# Side-chain swaps in a minibinder against Laribacter NusB

The target is the transcription antitermination protein NusB from Laribacter.

Target sequence: MKTPRRRAREFAVQGIYQWQLNALTPATIEKNLRDNEQFAKADEALFRTLLYGVLNDPVRIESAIASHFERAPEDVSPVERAVLLMAAFELTQQAETPLAVIINEAIEIAKTFGGAEGHRFVNGVLDKYAAEVRPEEFEAVRSHRRNKRPAADKPVATDKPAAAE

Starting binder sequence: GKAELDRFFKENIRSPLAKMLYFTFNYMLKNFQAEAEPDPARLRRIVEQILKDMRPHLTEANYEELARLIREEMEEVIRAAQ

Structure prediction before any mutation:
Amino acid sequence: MKTPRRRAREFAVQGIYQWQLNALTPATIEKNLRDNEQFAKADEALFRTLLYGVLNDPVRIESAIASHFERAPEDVSPVERAVLLMAAFELTQQAETPLAVIINEAIEIAKTFGGAEGHRFVNGVLDKYAAEVRPEEFEAVRSHRRNKRPAADKPVATDKPAAAE
Amino acid sequence: GKAELDRFFKENIRSPLAKMLYFTFNYMLKNFQAEAEPDPARLRRIVEQILKDMRPHLTEANYEELARLIREEMEEVIRAAQ
């Protein structure tokens, strides 16, 4: 069962998607989304914070993360862009929401809506941006994960080209 | 018509992304019908972007039929607005 906060984020992504397609006002977008029977299950305050916060200046948010895209702009889908704008807003404007929560929520929503390639792209962009805008928290999260990582780990296997030998 | 489109979608489409995008399509039509100065070229561009975003999440057969039905409904809505 999805939490009210996950639902709020999913609705915010839907609203940012609508804005990209038709440049509707945030009020019209909210009205559209409230017609959905499942909207009552969402955390309304979080939804409004995310939607209105992103749509206040989405170009500024995108400019702040664009250097991390490693794709041509036309190759970033409107769904991926919506997730990125929302998560980038949270990383800089929602200090009380832990970094790990913001990134995990964004990745899970990208898996739901964007498929396998989309969530990897979203993760790559947000890791770089989180390190930039929350460096102390990013380091703390990375340190904590190293200290808890099981001994059976990733390979030290050398990367060899696919040599036919 | 719309009833045929809704039935096809309900019976054949399971993707969470496609469901979100179908919801969005319906709101774009509703918003177009409510606009004081509707812009058919803009609506067509929006619908094609929605279909492009759906496509990787559908079987080829489902995509082809859904796209046909969506475009028919869009054109009917555009025609009614002229």

All structures and effects described here are predictions from a structural model, plausible but not verified by measurement.

## Leu17Gln

Here's the deal with the Leu17Gln variant: it is predicted to bind worse than the starting design. Leu17, on binder helix 2, rests against the target's Val79 and Phe113. Glutamine keeps Phe113 and hydrogen-bonds to the target's Thr112 backbone, but loses Val79. The new bond probably does not repay putting a polar amide beside a greasy surface, so leucine stays.

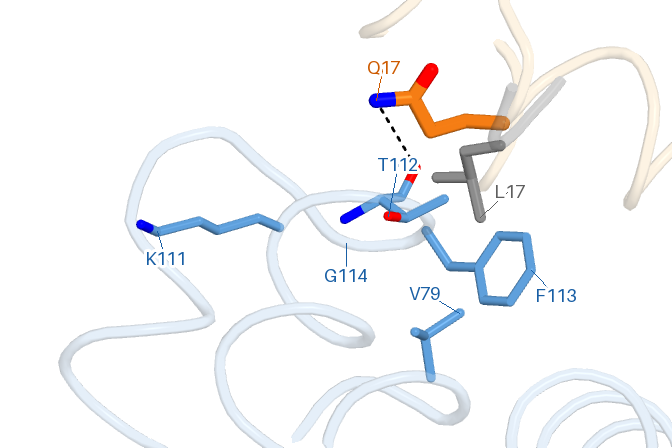
Leu17Gln near the target's Val79, Thr112 and Phe113, with the old side chain gray, the new one orange and target residues blue. These views use one predicted model apiece and draw its polar contacts as dashes; only those that persist from model to model count as bonds in the text.

## Lys30Ile

The way I see it, Lys30Ile is a non-event for predicted binding. Lys30, on binder helix 2, forms a salt bridge with the target's Asp35, whereas isoleucine makes no lasting contact. The binder's Phe23 picks up the target's Leu33. Either that compensates or the bridge is worth little, and the swap is not kept.

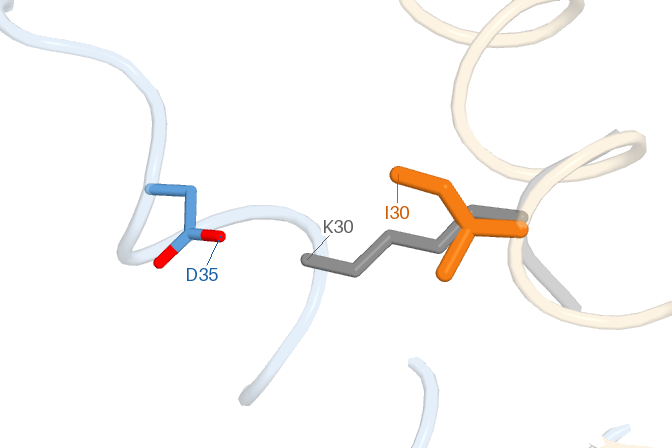
Lys30Ile beside the target's Asp35.

## Asp53Tyr

Per the model, Asp53Tyr probably impairs recognition of the target severely. Asp53, on binder helix 3, hydrogen-bonds to the target's Tyr17 and lies against both it and Pro78. Tyrosine retains only Pro78, while the binder's Thr24 and Gln49 lose the target's Tyr17 and Leu21, respectively. The bulky ring seems to disturb the whole neighborhood, and aspartate stays.

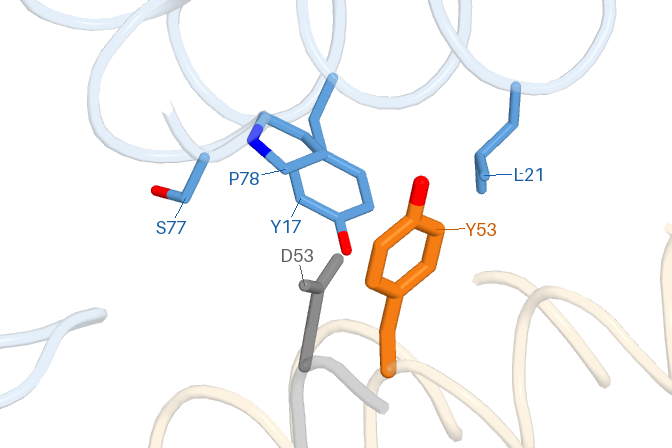
Asp53Tyr with the target's Tyr17, Leu21, Ser77 and Pro78.

## Lys30Arg

When Lys30Arg is introduced, the complex is predicted to be about as tight as before. Arginine preserves the positive charge but not the salt bridge to the target's Asp35, and the binder's Met28 gains the target's Leu21. The bridge again looks dispensable. With no clear gain, lysine remains.

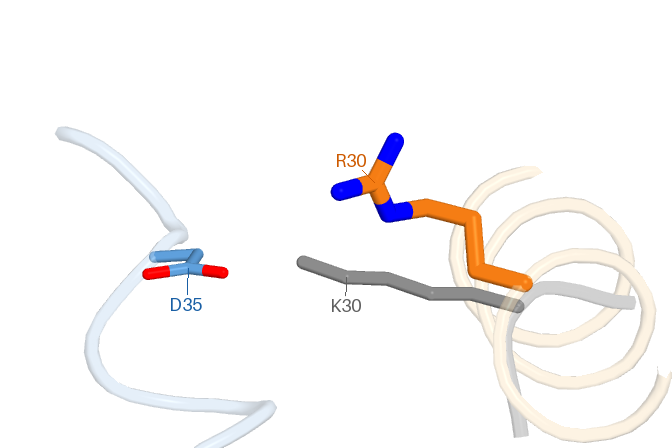
Lys30Arg beside the target's Asp35.

## Glu11Gly

The Glu11Gly variant is predicted to leave this binder better able to bind the target. The position lies on binder helix 1, and neither residue holds a contact with NusB, so the interface does not explain the gain. This variant becomes the best design so far.

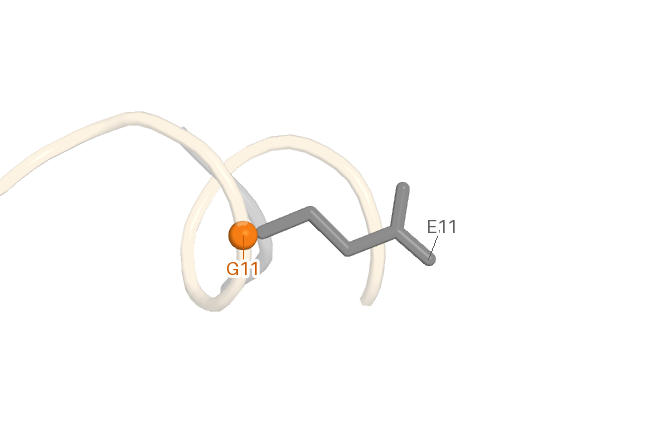
Glu11Gly, with no target residue close enough to draw.

## Asp53Asn

With Asp53Asn, the story is far worse predicted binding than the best design so far. Asparagine still hydrogen-bonds to the target's Tyr17 but no longer packs against it or Pro78. Since the two side chains are nearly the same size, the charged carboxylate may be what matters, perhaps as a stronger acceptor for the tyrosine hydroxyl. Aspartate is retained.

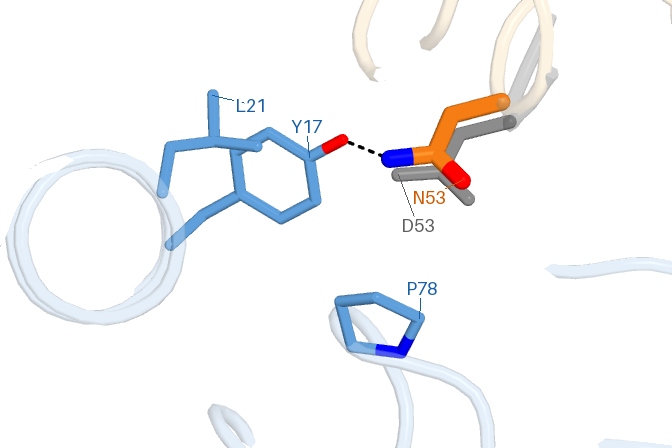
Asp53Asn with the target's Tyr17, Leu21 and Pro78.

## Met20Ile

As I read it, Met20Ile is a large loss for predicted binding. Met20, on binder helix 2, reaches the target's Gln14, Tyr17 and Phe113, and isoleucine misses Tyr17. Elsewhere, the binder's Leu17 gains the target's Val79, and its Arg42 loses a hydrogen bond to the target's Asn22. A long, flexible side chain probably fits here better than a short, branched one, so methionine stays.

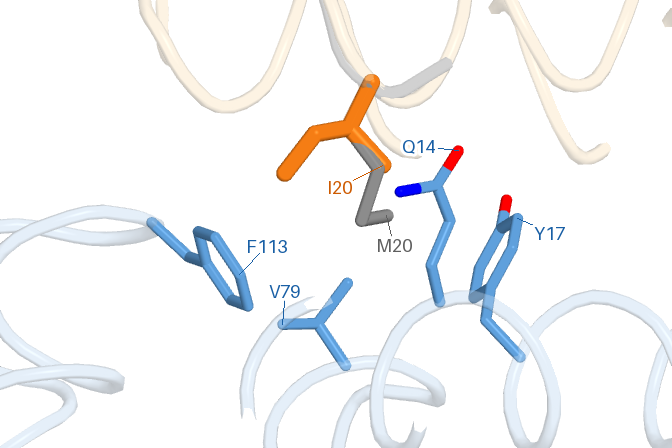
Met20Ile among the target's Gln14, Tyr17, Val79 and Phe113.

## Lys30Asp

The model suggests that Lys30Asp impairs recognition. The salt bridge to the target's Asp35 disappears, although the binder's Phe23 and Met28 gain the target's Asn36 and Leu21, respectively. Isoleucine and arginine gave up that bridge without penalty, so the likelier problem is placing one negative charge near another. The swap is dropped.

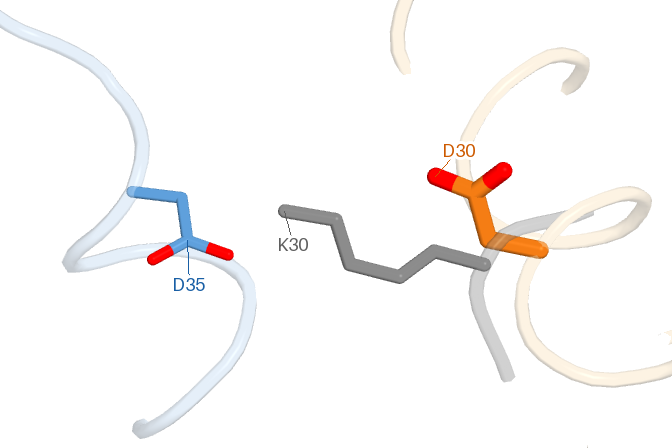
Lys30Asp beside the target's Asp35.

## Met28Asp

Once Met28Asp is introduced, the modelled complex is weaker. Met28, on binder helix 2, lies across the target's Gln18, Asn22 and Leu24. Aspartate trades all that packing for a hydrogen bond to Asn22. Even polar target residues offer surface to pack against, and a short, charged side chain probably covers too little of it. Methionine stays.

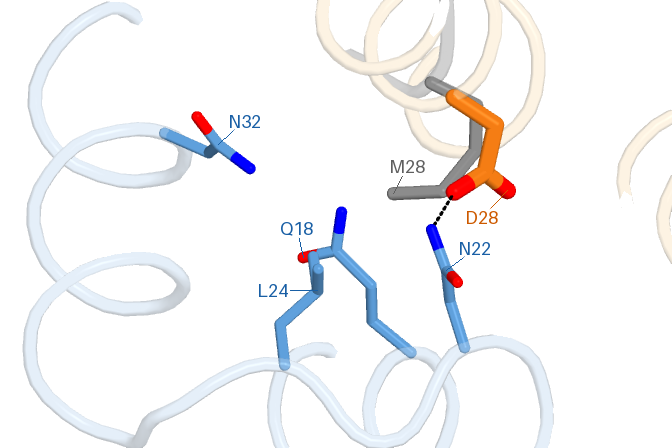
Met28Asp with the target's Gln18, Asn22, Leu24 and Asn32.

## Tyr27Gln

Tyr27Gln is expected to make the binder better at binding its target. Tyr27, on binder helix 2, touches the target's Asn32 and Leu33, while glutamine touches only Asn32. The binder's Phe23, one turn away, now settles against the target's Asn32, Leu33 and Asp35, though Met20 loses the target's Tyr17. The slimmer side chain may make room for its neighbor's ring. This is now the best design so far, carrying Glu11Gly+Tyr27Gln.

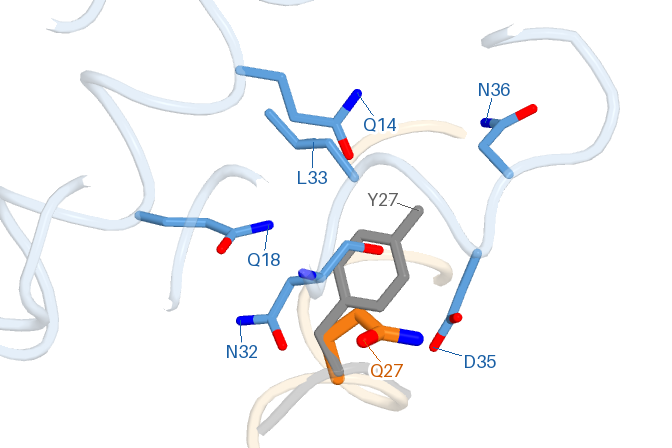
Tyr27Gln with target residues including Asn32, Leu33, Asp35 and Asn36.

## Gln49Arg

Here's how Gln49Arg comes out: predicted binding is about the same. On binder helix 3, either residue leans on the target's Leu21, presumably through the carbon stretch they share. The binder's Pro16, Met20 and Arg42 gain contacts with the target's Phe113, Tyr17 and Asn22 backbone, respectively, without a clear benefit. Glutamine remains.

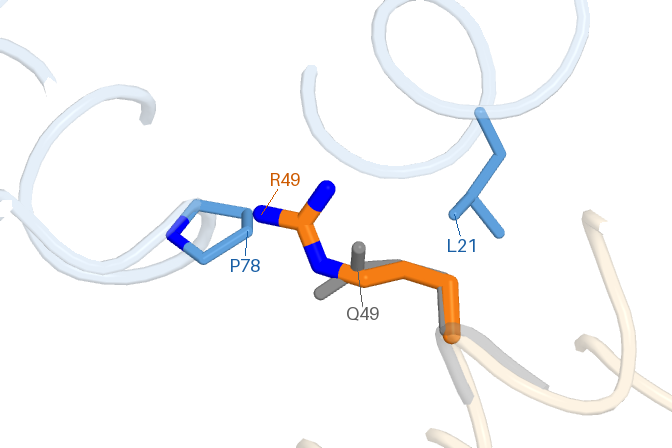
Gln49Arg near the target's Leu21 and Pro78.

## Arg42Phe

To my eye, Arg42Phe is a heavy loss for computed binding. Arg42, on binder helix 3, only grazes the target's Asn22 in the best design so far, and phenylalanine packs against it. The binder's Pro16 gains the target's Phe113, while Met28 loses the target's Gln18. A rigid ring may suit this polar spot poorly, but the contacts hardly explain so large a drop. Arginine stays.

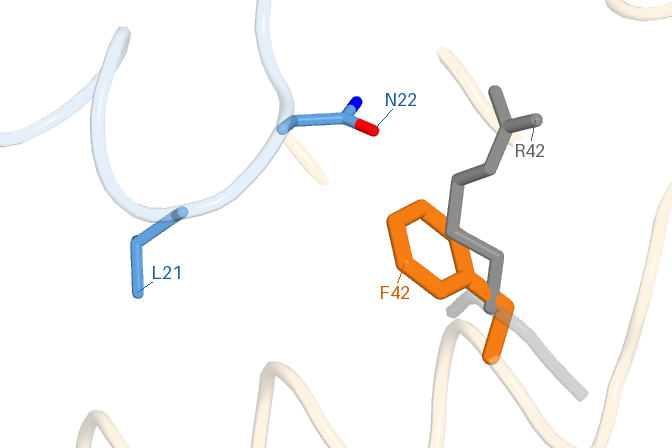
Arg42Phe near the target's Leu21 and Asn22.

## His57Leu

According to the model, His57Leu probably weakens recognition. His57, on binder helix 3, rests on Gly114 in a target loop, and leucine finds no stable contact. The binder's Met20 also loses the target's Phe113, though Gln49 gains the target's Pro78. A flat, polar ring may suit exposed loop backbone better than a branched hydrocarbon does, and histidine is kept.

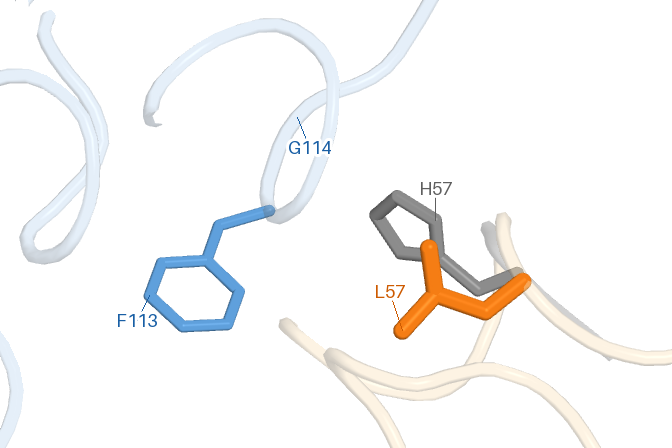
His57Leu near the target's Phe113 and Gly114.

## Leu17Met

With Leu17Met in place, the predicted complex is about as strong as before. Leucine here touches only the target's Phe113. Methionine adds Val79, but the binder's Met20 loses its own hold on Phe113. One hydrophobic residue seems to stand in for another with no net gain, so the swap is not adopted.

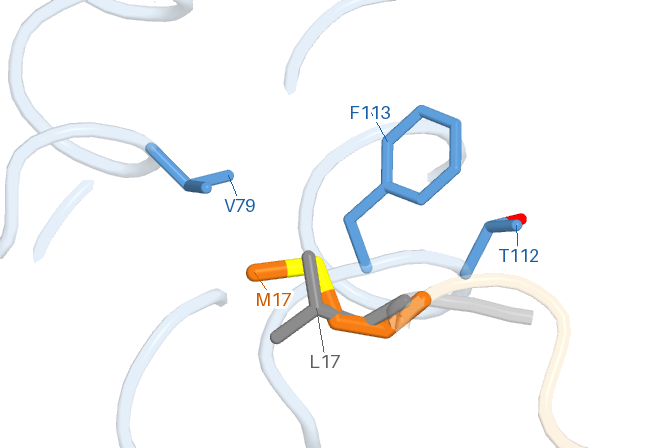
Leu17Met with the target's Val79, Thr112 and Phe113.

## Pro16Phe

The Pro16Phe variant is expected to leave the binder less able to bind. Pro16, near the start of binder helix 2, just brushes the target's Thr112 and Phe113, whereas phenylalanine packs against both. The added contact does not account for the loss. Proline may help set the start of the helix, and it stays.

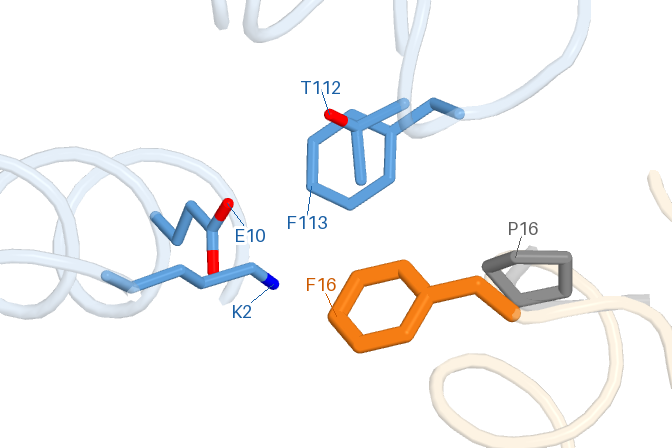
Pro16Phe with the target's Lys2, Glu10, Thr112 and Phe113.

## Phe32Tyr

The upshot for Phe32Tyr is little change in predicted binding. Neither ring at this position on binder helix 2 keeps in touch with the target, so the added hydroxyl apparently has nothing there to engage. Phenylalanine remains.

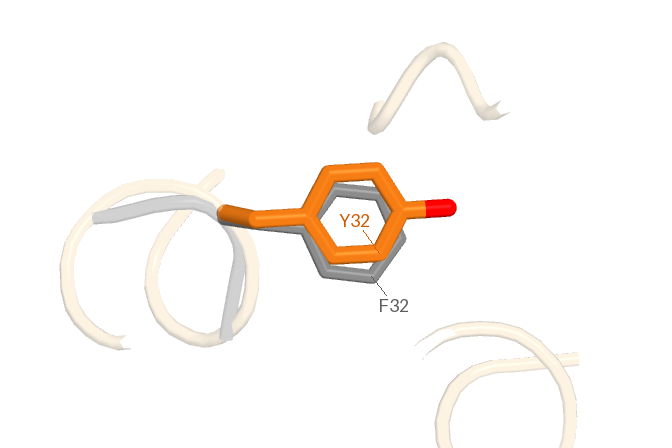
Phe32Tyr, with no target residue close enough to draw.

## Leu17Gly

The way I see it, Leu17Gly is a gain for predicted binding. Leucine's packing on the target's Phe113 gives way to a faint touch on Thr112 and Phe113, and binder helix 3 rearranges its contacts. His57 trades the target's Gly114 for a hydrogen bond to the Phe113 backbone, Pro56 meets the target's Gly115, and Gln49 takes over the target's Pro78 from Asp53.

Removing the side chain may let helix 3 sit better against the target loop. The swap joins Glu11Gly+Tyr27Gln in the best design so far.

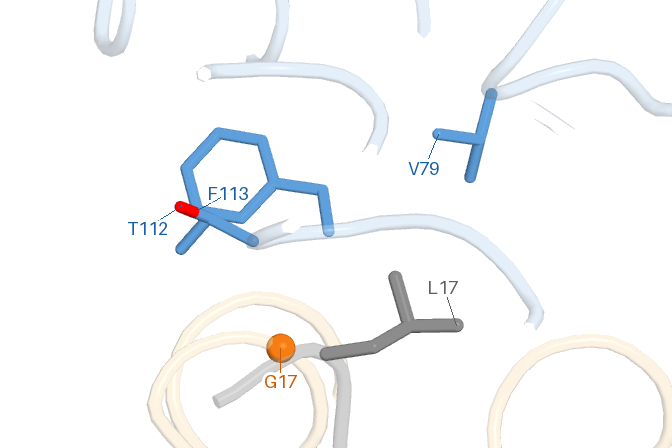
Leu17Gly with the target's Val79, Thr112 and Phe113.

## Gly17His

Per the model, Gly17His probably impairs recognition. Unlike glycine, histidine packs on the target's Phe113 and hydrogen-bonds to its backbone. However, the binder's His57 loses those same interactions, and Pro56 loses the target's Gly115. The new ring appears to displace helix 3 from the loop, so glycine stays.

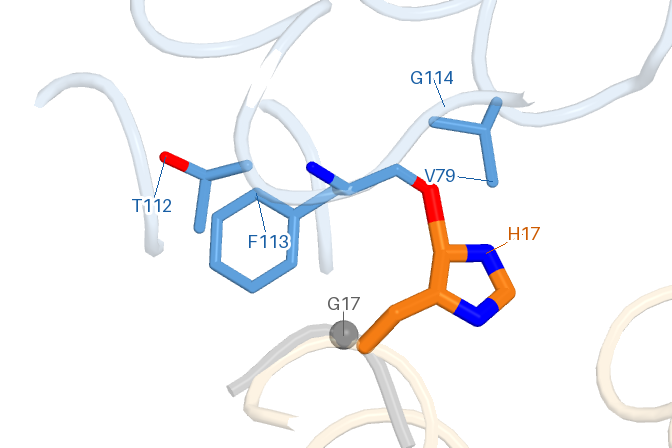
Gly17His with the target's Val79, Thr112, Phe113 and Gly114.

## The final design and what NusB wants

The best design overall carries Glu11Gly+Leu17Gly+Tyr27Gln. It is predicted to bind far better than the starting design, with a confidently modelled interface.

Final binder sequence: GKAELDRFFKGNIRSPGAKMLYFTFNQMLKNFQAEAEPDPARLRRIVEQILKDMRPHLTEANYEELARLIREEMEEVIRAAQ

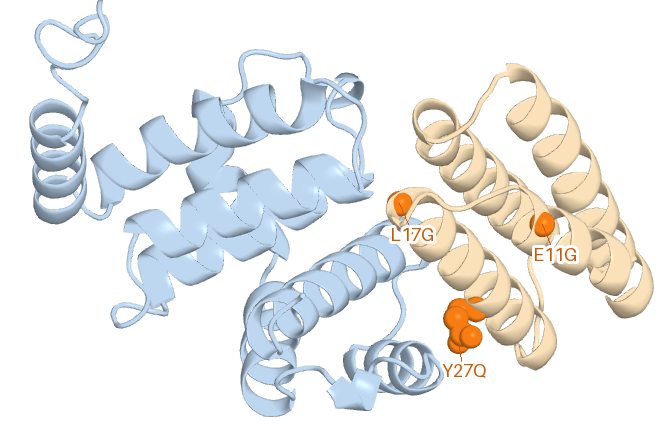
The final complex, with the target pale blue, the binder pale orange and the changed side chains as orange spheres.

The predictions favor an interface carried by binder helices 2 and 3. Around the target's Tyr17, they want aspartate at binder position 53, supported by the binder's Leu21 and Thr24, neither of which was varied. Long, flexible methionines suit position 20, against the target's Gln14 and Phe113, and position 28, against Gln18 and Asn22. The binder's Ile46 and Ile50, also untested, cover the target's Leu21 together with position 49, which accepts glutamine or arginine.

Elsewhere, the predictions reward leaving room for neighbors. Glycine at binder position 17 appears to let Pro56 and His57 engage the target from Phe113 to Gly115, and glutamine at 27 appears to let Phe23 settle by the target's Asn32 and Leu33. They also favor proline at 16, arginine at 42 and, for reasons the contacts do not reveal, glycine at 11.

The swaps to avoid, by these predictions, are aromatic rings at binder positions 16, 42 and 53, asparagine at 53, isoleucine at 20, leucine at 57, polar side chains at 17, and aspartate at 28 or 30. Position 30 needs no salt bridge, but a negative charge near the target's Asp35 is disfavored. Throughout, a new hydrogen bond or extra packing counts for little unless the surrounding fit survives.